# Nanobody design against a SLAP domain-containing protein

Target, a SLAP domain-containing protein from Bacillaceae: MQNLTFESAWSKTISNKDRKQIERAFSDAVFDTVNSIYLSPLWQAINHKNHLLITVLIHNTTQQDLSFHNTKMRYIEGNQIVAEHSFTIPSLVIEPQTSMPWTFIFPVDSMRIRAALKNGKLEIVDSE

Starting nanobody (VHH): EVQLVESGGGLVQPGGSLRLSCTASGMSSSLFFMGWYRQAPGNQRELAATIDHNGVTEYADSVKGRFTISRDKNTVYLQMNSLKPEDTAVYYCHLLEYLNIWTEREYWGQGTQVTVSS

Folding the sequences together gives this model.
Amino acid sequence: MQNLTFESAWSKTISNKDRKQIERAFSDAVFDTVNSIYLSPLWQAINHKNHLLITVLIHNTTQQDLSFHNTKMRYIEGNQIVAEHSFTIPSLVIEPQTSMPWTFIFPVDSMRIRAALKNGKLEIVDSE
Amino acid sequence: EVQLVESGGGLVQPGGSLRLSCTASGMSSSLFFMGWYRQAPGNQRELAATIDHNGVTEYADSVKGRFTISRDKNTVYLQMNSLKPEDTAVYYCHLLEYLNIWTEREYWGQGTQVTVSS
């Protein structure tokens, strides 16, 4: 059974509207295969410093903790890679059978093309 | 209320090193950037280095390989090595904090002078 969890600072600051949107994304999630990692899109923006901010609901459907160590991720719009970066986030550990919202921030120099912020998705690039 | 307390800086010879620090008190968000912008006389304030809540760092091209930014909780450090006269500037601690990805709050320190001269 999959559980929805919020990192502690998230649970203190999240609006009721945003919480309901995340809860809906969680309830609507469908996994083609178990024992994999899925990313449900939630929000995207570009800040005034031109960073790309991508918020997803991370679904760990595996039996192991999910952690991010040199984890290559791509933000893709259509067939184009907009941004790509390898993330190391020691504080982010997602327990088995747990979904958690998280915001990934792509540095400006990781941007390959200008984001349209339409129909984008975030992917983990599996090198193994 | 967020307050930024800066320290470090001073006068150093070319090739020398300095370490700046900045502590943010009163932060309420886990989505943020902290770092340093610098301003030389007659110039606009420009990025030197930033680090975000995920630990992702960014550097201006002019300081890459010489400056290293790091973070311990709500304190950031800027290790400045191989300093050049061109690095002479006022260094401002910078915090960009988000309530959500569309709502940001920006804070600046009072500035710390760094002077590189022989």

Residues are numbered sequentially along each chain, not by an antibody scheme. The structures and binding effects described here, however plausible, were computed and never measured.

## The site

The site lay mainly on the target's strands and adjoining loops. In the binder's CDR1, Leu31 and Phe33 rested on target Ile105. In CDR2, His53 and Asn54 hydrogen-bonded to the backbone of target Thr103, while Val56 covered target His85, Phe87 and Pro107. In CDR3, Ile101 lay across target Trp43, Gln44, Ala45 and Leu53. Binder Tyr37, Leu96 and Glu104 faced a target loop carrying His48 and Lys49.

Each design was made from the baseline, the best sequence so far, and compared with it.

## CDR2 and the flank of CDR3

Design 1 combined N54V, E58M and E104H. All told, this variant was predicted to bind far more weakly, and it was dropped. Each substitution replaced a hydrogen-bonding residue: binder Asn54 had bonded to target Trp102 and the Thr103 backbone, Glu58 to target His51 and the Val108 backbone, and Glu104 to target His48. Losing some of these bonds may have mattered, but the variant could not be placed reliably on the target, and no single substitution could be blamed.

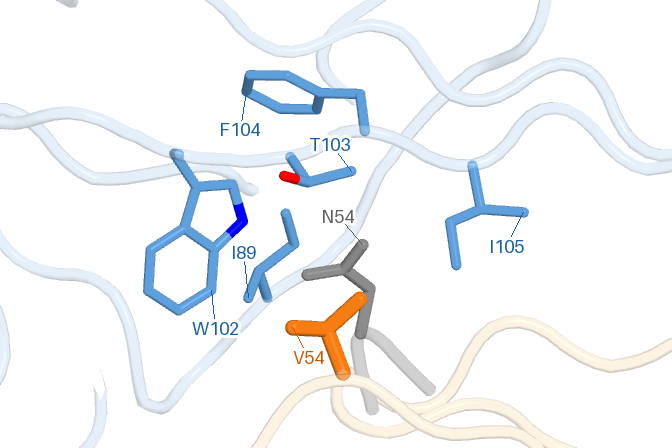
N54V overlaid on the baseline pose, with the old side chain in gray, the new one in orange, and target residues including Ile89, Trp102 and Thr103 in blue. Throughout, dashed lines are the polar contacts of just the one model drawn; the text follows the consensus of the predictions, so the two can differ.

Design 2 paired H53S with W102F. The prediction was that binding would probably improve if both were made, and they entered the baseline. Binder His53 had lain against target Trp102 and Ile105 and bonded to the Thr103 backbone, whereas the smaller serine only grazed Ile105. In CDR3, Phe102 kept the tryptophan's contact with target Trp43 and added Ala45. Elsewhere, binder Ser30 gained a hydrogen bond to target Trp10, while Val56 lost target Phe87 and Glu58 lost target Pro107 and Val108. Either substitution could have supplied the benefit.

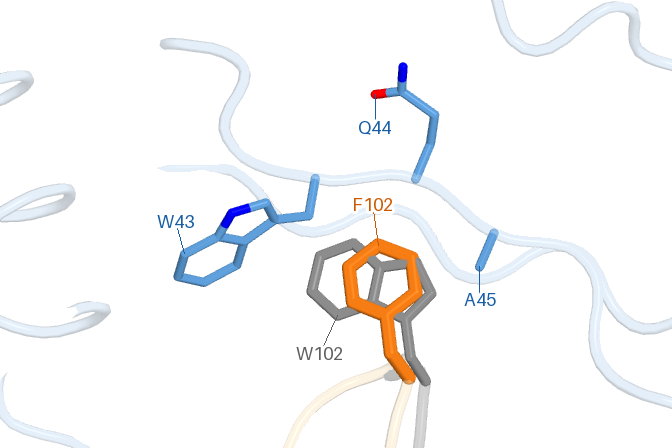
The binder's W102F beside target Trp43, Gln44 and Ala45.

Design 3 carried S30K, N54H and E104R. When introduced together, they severely impaired modelled binding and were discarded. In the baseline, binder Ser30 had bonded to target Trp10 and Glu104 to target His48, while Asn54 had sat against target Phe87 and Ile89 and bonded to the Thr103 backbone. Added bulk or positive charge may have fitted poorly, though there was no dependable structure of the complex to check.

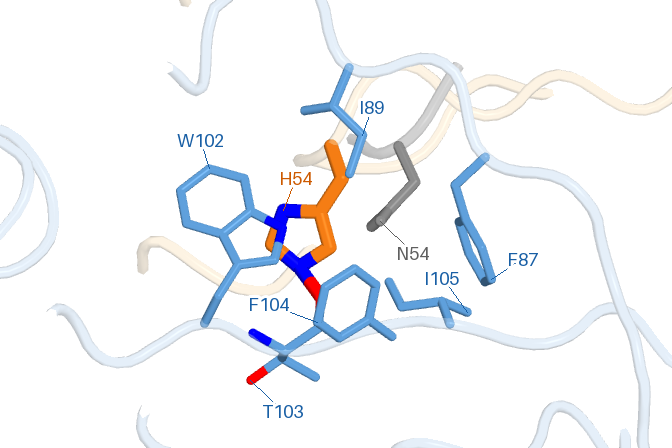
N54H among target Phe87, Ile89, Trp102 and Thr103.

## The target's His48 loop and nearby strands

Design 4 made L96E alone. The substitution enhanced predicted affinity and was carried forward. Leucine at this CDR3 position had rested against target His48, and glutamate instead formed a salt bridge with target Lys49. Pairing opposite charges probably explained the gain, which came even though binder Phe102 lost contact with target Trp43.

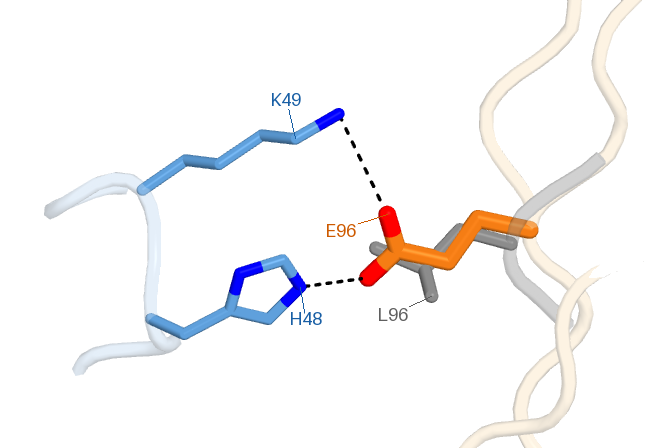
L96E next to target His48 and Lys49.

Design 5 combined V56I and F102D. Overall, the variant was expected to bind more weakly, so the baseline stood. Binder Ile56 covered target His85, Phe87 and Pro107 just as valine had, but Asp102 scarcely reached target Ala45, where phenylalanine had packed. Placing a short acid by a hydrophobic patch seemed the likelier cause, although it was not tested alone. New contacts from the binder's Ser28 backbone to target Thr13 and from Asn54 to target Ile105 did not compensate.

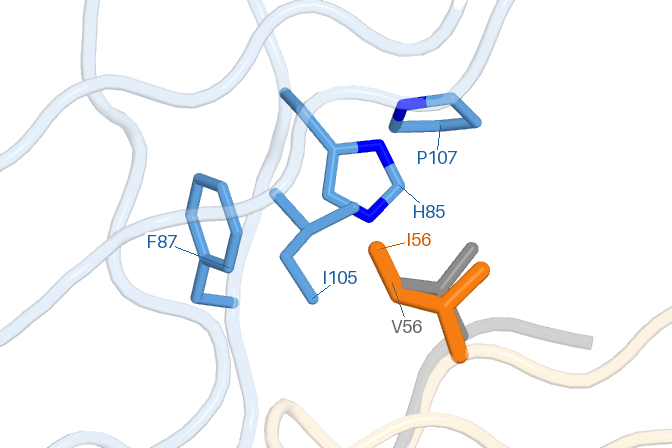
V56I with target His85, Phe87, Ile105 and Pro107.

Design 6 brought together D52E, E96L and I101P. Were these made, binding would probably be badly compromised, according to the prediction, and none was kept. Binder Asp52 had touched target Ile105, Glu96 had paired with target Lys49, and Ile101 had spanned target Trp43, Gln44, Ala45, Leu53 and Thr103. No convincing complex emerged. Leucine could not preserve the salt bridge, and proline may have distorted CDR3, but the separate effects remained unknown.

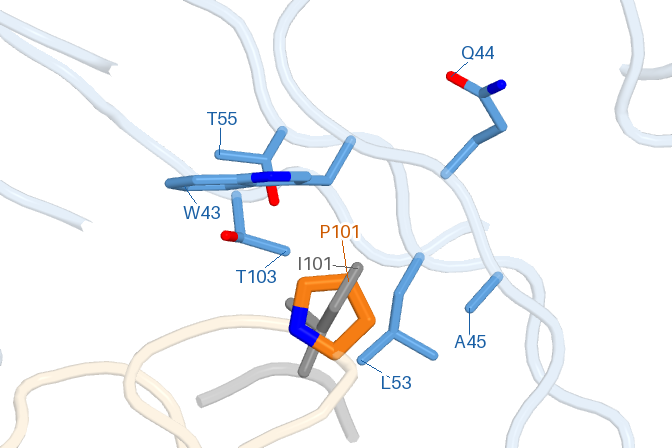
I101P beside target Trp43, Gln44, Ala45 and Leu53.

Design 7 tested E104S. When introduced into the binder, it improved computed binding and joined the baseline. Glu104 by then only brushed target His48, and serine made no lasting contact, so the contacts did not explain the gain. One possibility was that an acid here had become superfluous once binder Glu96 engaged the same loop.

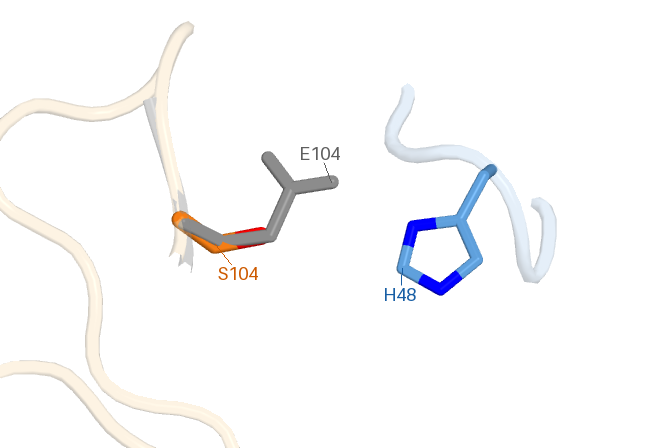
E104S near target His48.

## CDR1 and its neighbouring loops

Design 8 paired F33G with N54Y. The substitutions sharply reduced predicted affinity and were rejected. Binder Phe33 had covered target His51 and Ile105, while Asn54 had packed against target Phe87 and Ile89 and bonded to target Trp102 and the Thr103 backbone. The variant's position on the target was uncertain. Glycine may have left a gap, and tyrosine may have crowded a spot that suited a small amide.

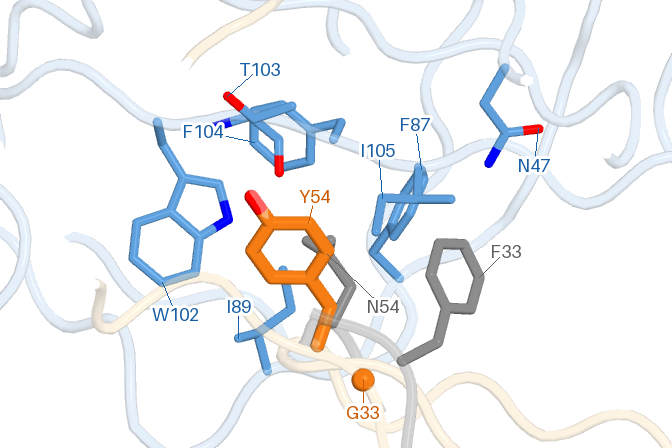
N54Y and F33G overlaid on the baseline pose, with target Phe87, Ile89, Trp102 and Ile105.

Design 9 made S28I. On balance, the variant was predicted to bind about as strongly as the baseline, which was retained. Serine had skimmed target Ala9 and Thr13, and isoleucine skimmed only Ala9, while binder Phe102 regained target Trp43. This CDR1 position was probably too peripheral to bury much of a hydrophobic side chain.

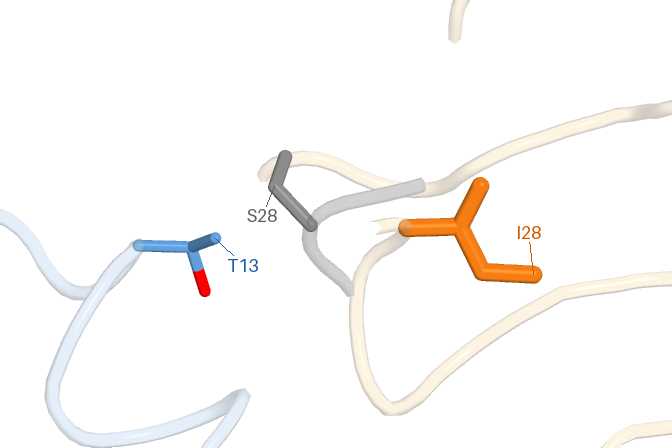
S28I near target Thr13.

Design 10 combined F33G and I101V. If both were made, binding was expected to suffer greatly, so neither was adopted. They trimmed hydrophobic side chains in separate places, binder Phe33 over target His51 and Ile105, and binder Ile101 over the target's Trp43 patch. The complex could not be modelled with confidence. F33G had also appeared in design 8, which cast suspicion on it without clearing valine.

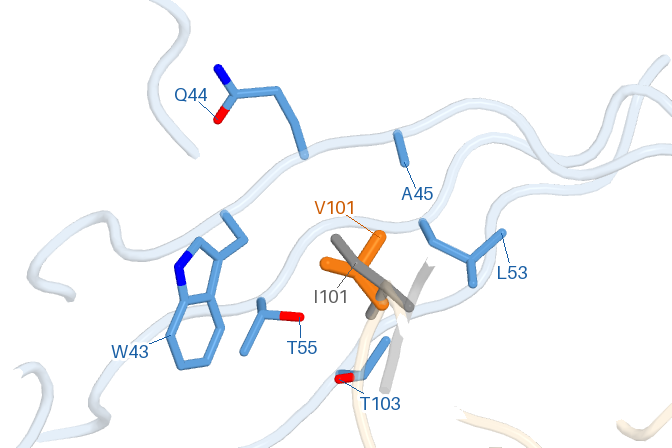
I101V with target Trp43, Gln44, Ala45 and Leu53.

Design 11 tested S29G. Once introduced, it had essentially no effect on modelled binding and was not carried forward. Serine and glycine both made only glancing contact with target Ala9, suggesting that the hydroxyl contributed little.

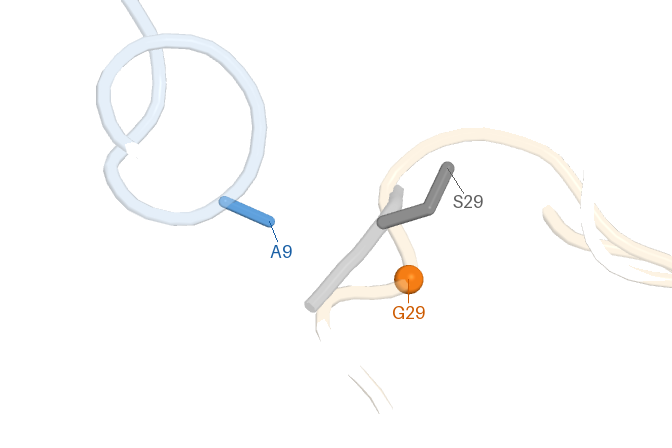
S29G beside target Ala9.

## The tip of CDR3 and the target's Trp43 patch

Design 12 carried S29I, Y98F and I101F. These substitutions greatly reduced computed affinity and were dropped. Binder Ser29 had only grazed target Ala9, but Tyr98 had bonded to target Asn47 and leaned on Leu53, and Ile101 had covered the Trp43 patch. Phenylalanine lacked the hydrogen-bonding hydroxyl at 98 and may have been too broad at 101. Without a trustworthy pose, both explanations stayed tentative.

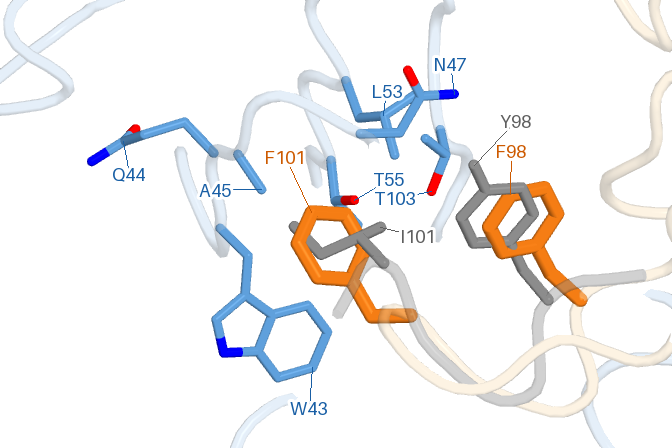
I101F and Y98F with target Trp43, Ala45, Asn47 and Leu53.

Design 13 made N100E. All told, the variant was predicted to bind much more weakly, and Asn100 stayed. Asparagine had made faint contact with target Asp18, and glutamate did the same with target Ser15. The larger change was next door, where binder Ile101 left target Gln44, Ala45 and Leu53 and met Trp10, while binder Phe102 picked up target Trp43 and Gln44. The loop tip appeared to have shifted into a poorer arrangement.

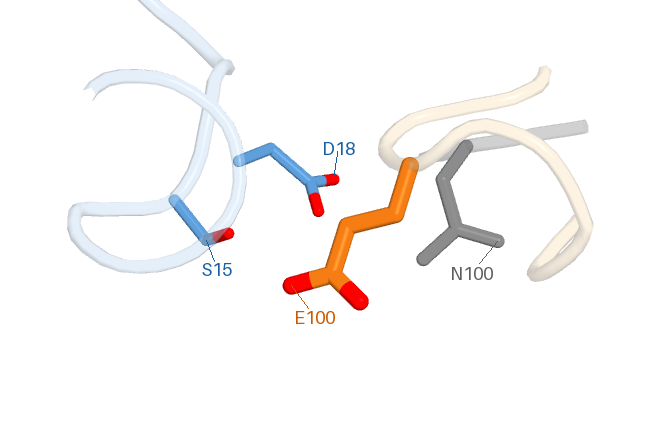
N100E near target Ser15 and Asp18.

Design 14 combined N54W, E96L and F102H. With these made, binding was predicted to be heavily compromised, and the baseline held. Binder Trp54 packed against target Ile89, Trp102 and Ile105 and kept the Thr103 backbone bond, but lacked asparagine's Trp102 bond and Phe87 contact. Leu96 merely rested on target His48, giving up glutamate's hydrogen bond there and its Lys49 salt bridge. His102 traded target Ala45 for Trp43 and a bond to Asp18. New contacts elsewhere, including a salt bridge from binder Glu106 to target Lys49, did not rescue the combination.

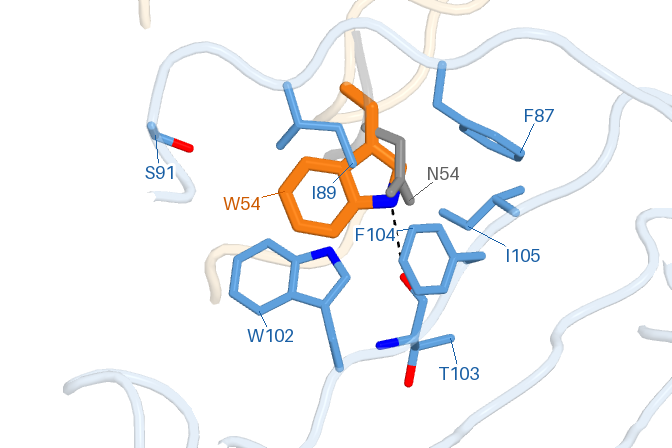
N54W among target Phe87, Ile89, Trp102, Thr103 and Ile105.

Design 15 tested N100R. When introduced alone, it strongly impaired predicted binding and was discarded. Arginine lay against target Thr13, where asparagine had only brushed Asp18. However, binder Ile101 again lost target Gln44 and Ala45, and Ser30 lost its bond to target Trp10. Since both charges fared badly at 100, repulsion from Asp18 could not be the whole explanation. More plausibly, a long charged side chain of either sign unseated Ile101.

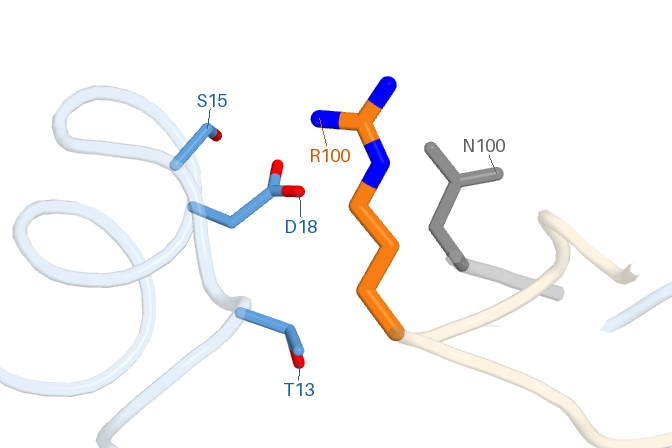
N100R with target Thr13, Ser15 and Asp18.

Design 16 brought together S29F, E97D and F102Y. The substitutions enhanced predicted affinity, and all entered the baseline. Binder Tyr102 packed against target Trp43 as well as Ala45, which phenylalanine had already reached. Phe29 hardly met target Ala9, much like serine, and neither acid at 97 held a target contact. Binder Ser30 exchanged its hydrogen bond to target Trp10 for packing on Ala9 and Trp10. Broader packing may have helped, but no substitution was isolated.

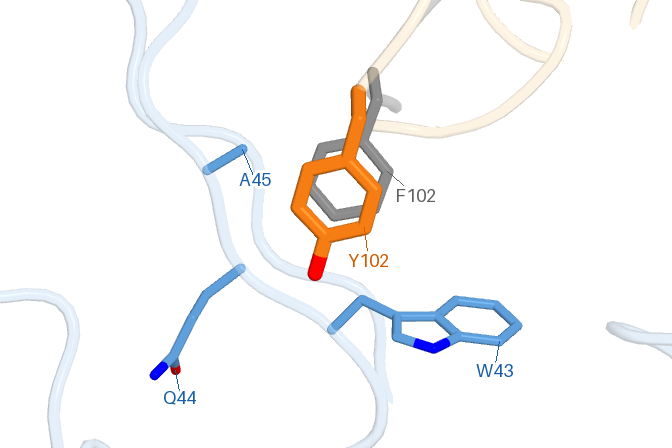
F102Y beside target Trp43, Gln44 and Ala45.

Design 17 made Y102L. Overall, this variant was computed to bind more weakly, and tyrosine was retained. Leucine lost the contact with target Trp43 and only grazed Ala45, suggesting that hydrophobicity alone could not replace the reach and flat face of a ring.

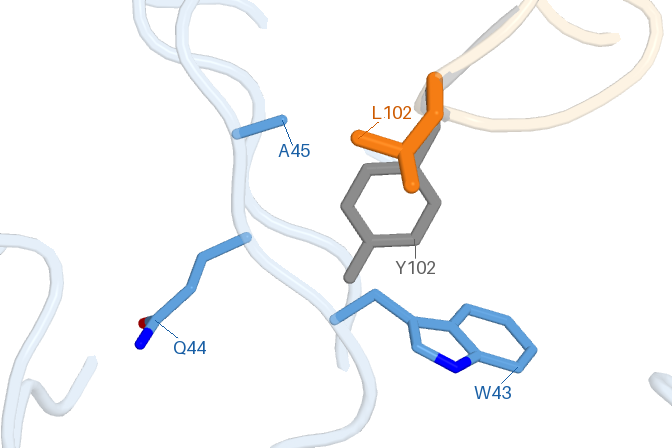
Y102L beside target Trp43, Gln44 and Ala45.

## The whole interface

Design 16 was the best overall, with far better predicted binding than the start and a confidently modelled interface. Relative to the start, it carried S29F, H53S, L96E, E97D, W102Y and E104S.

Its sequence: EVQLVESGGGLVQPGGSLRLSCTASGMSFSLFFMGWYRQAPGNQRELAATIDSNGVTEYADSVKGRFTISRDKNTVYLQMNSLKPEDTAVYYCHLEDYLNIYTSREYWGQGTQVTVSS

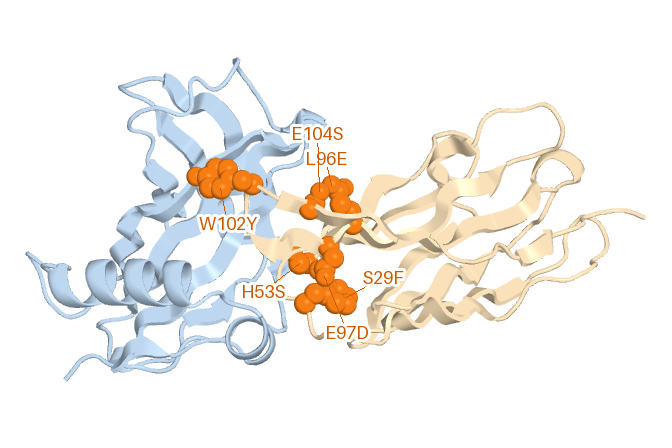
The whole final complex, with the target in pale blue, the binder in pale orange and side chains that differ from the start as orange spheres.

The predictions favored hydrophobic cover on the target's strands and polar partners at its loop. Single substitutions gave the clearest support to binder Glu96 opposite target His48 and Lys49, an aromatic tyrosine over leucine at 102 against target Trp43 and Ala45, asparagine at 100, and a small serine over glutamate at 104.

They also favored keeping binder Phe33 on target His51 and Ile105, Ile101 on the Trp43 patch, the Asn54 amide by target Trp102 and Thr103, and Tyr98 by target Asn47, although these positions were changed only in combinations. Binder positions 28 and 29 tolerated the single substitutions tried. The changes to avoid, on these predictions, were long charged residues at 100, loss of the ring at 102, and combinations that removed the acid at 96 or reshaped the side chains at 33, 54 or 101.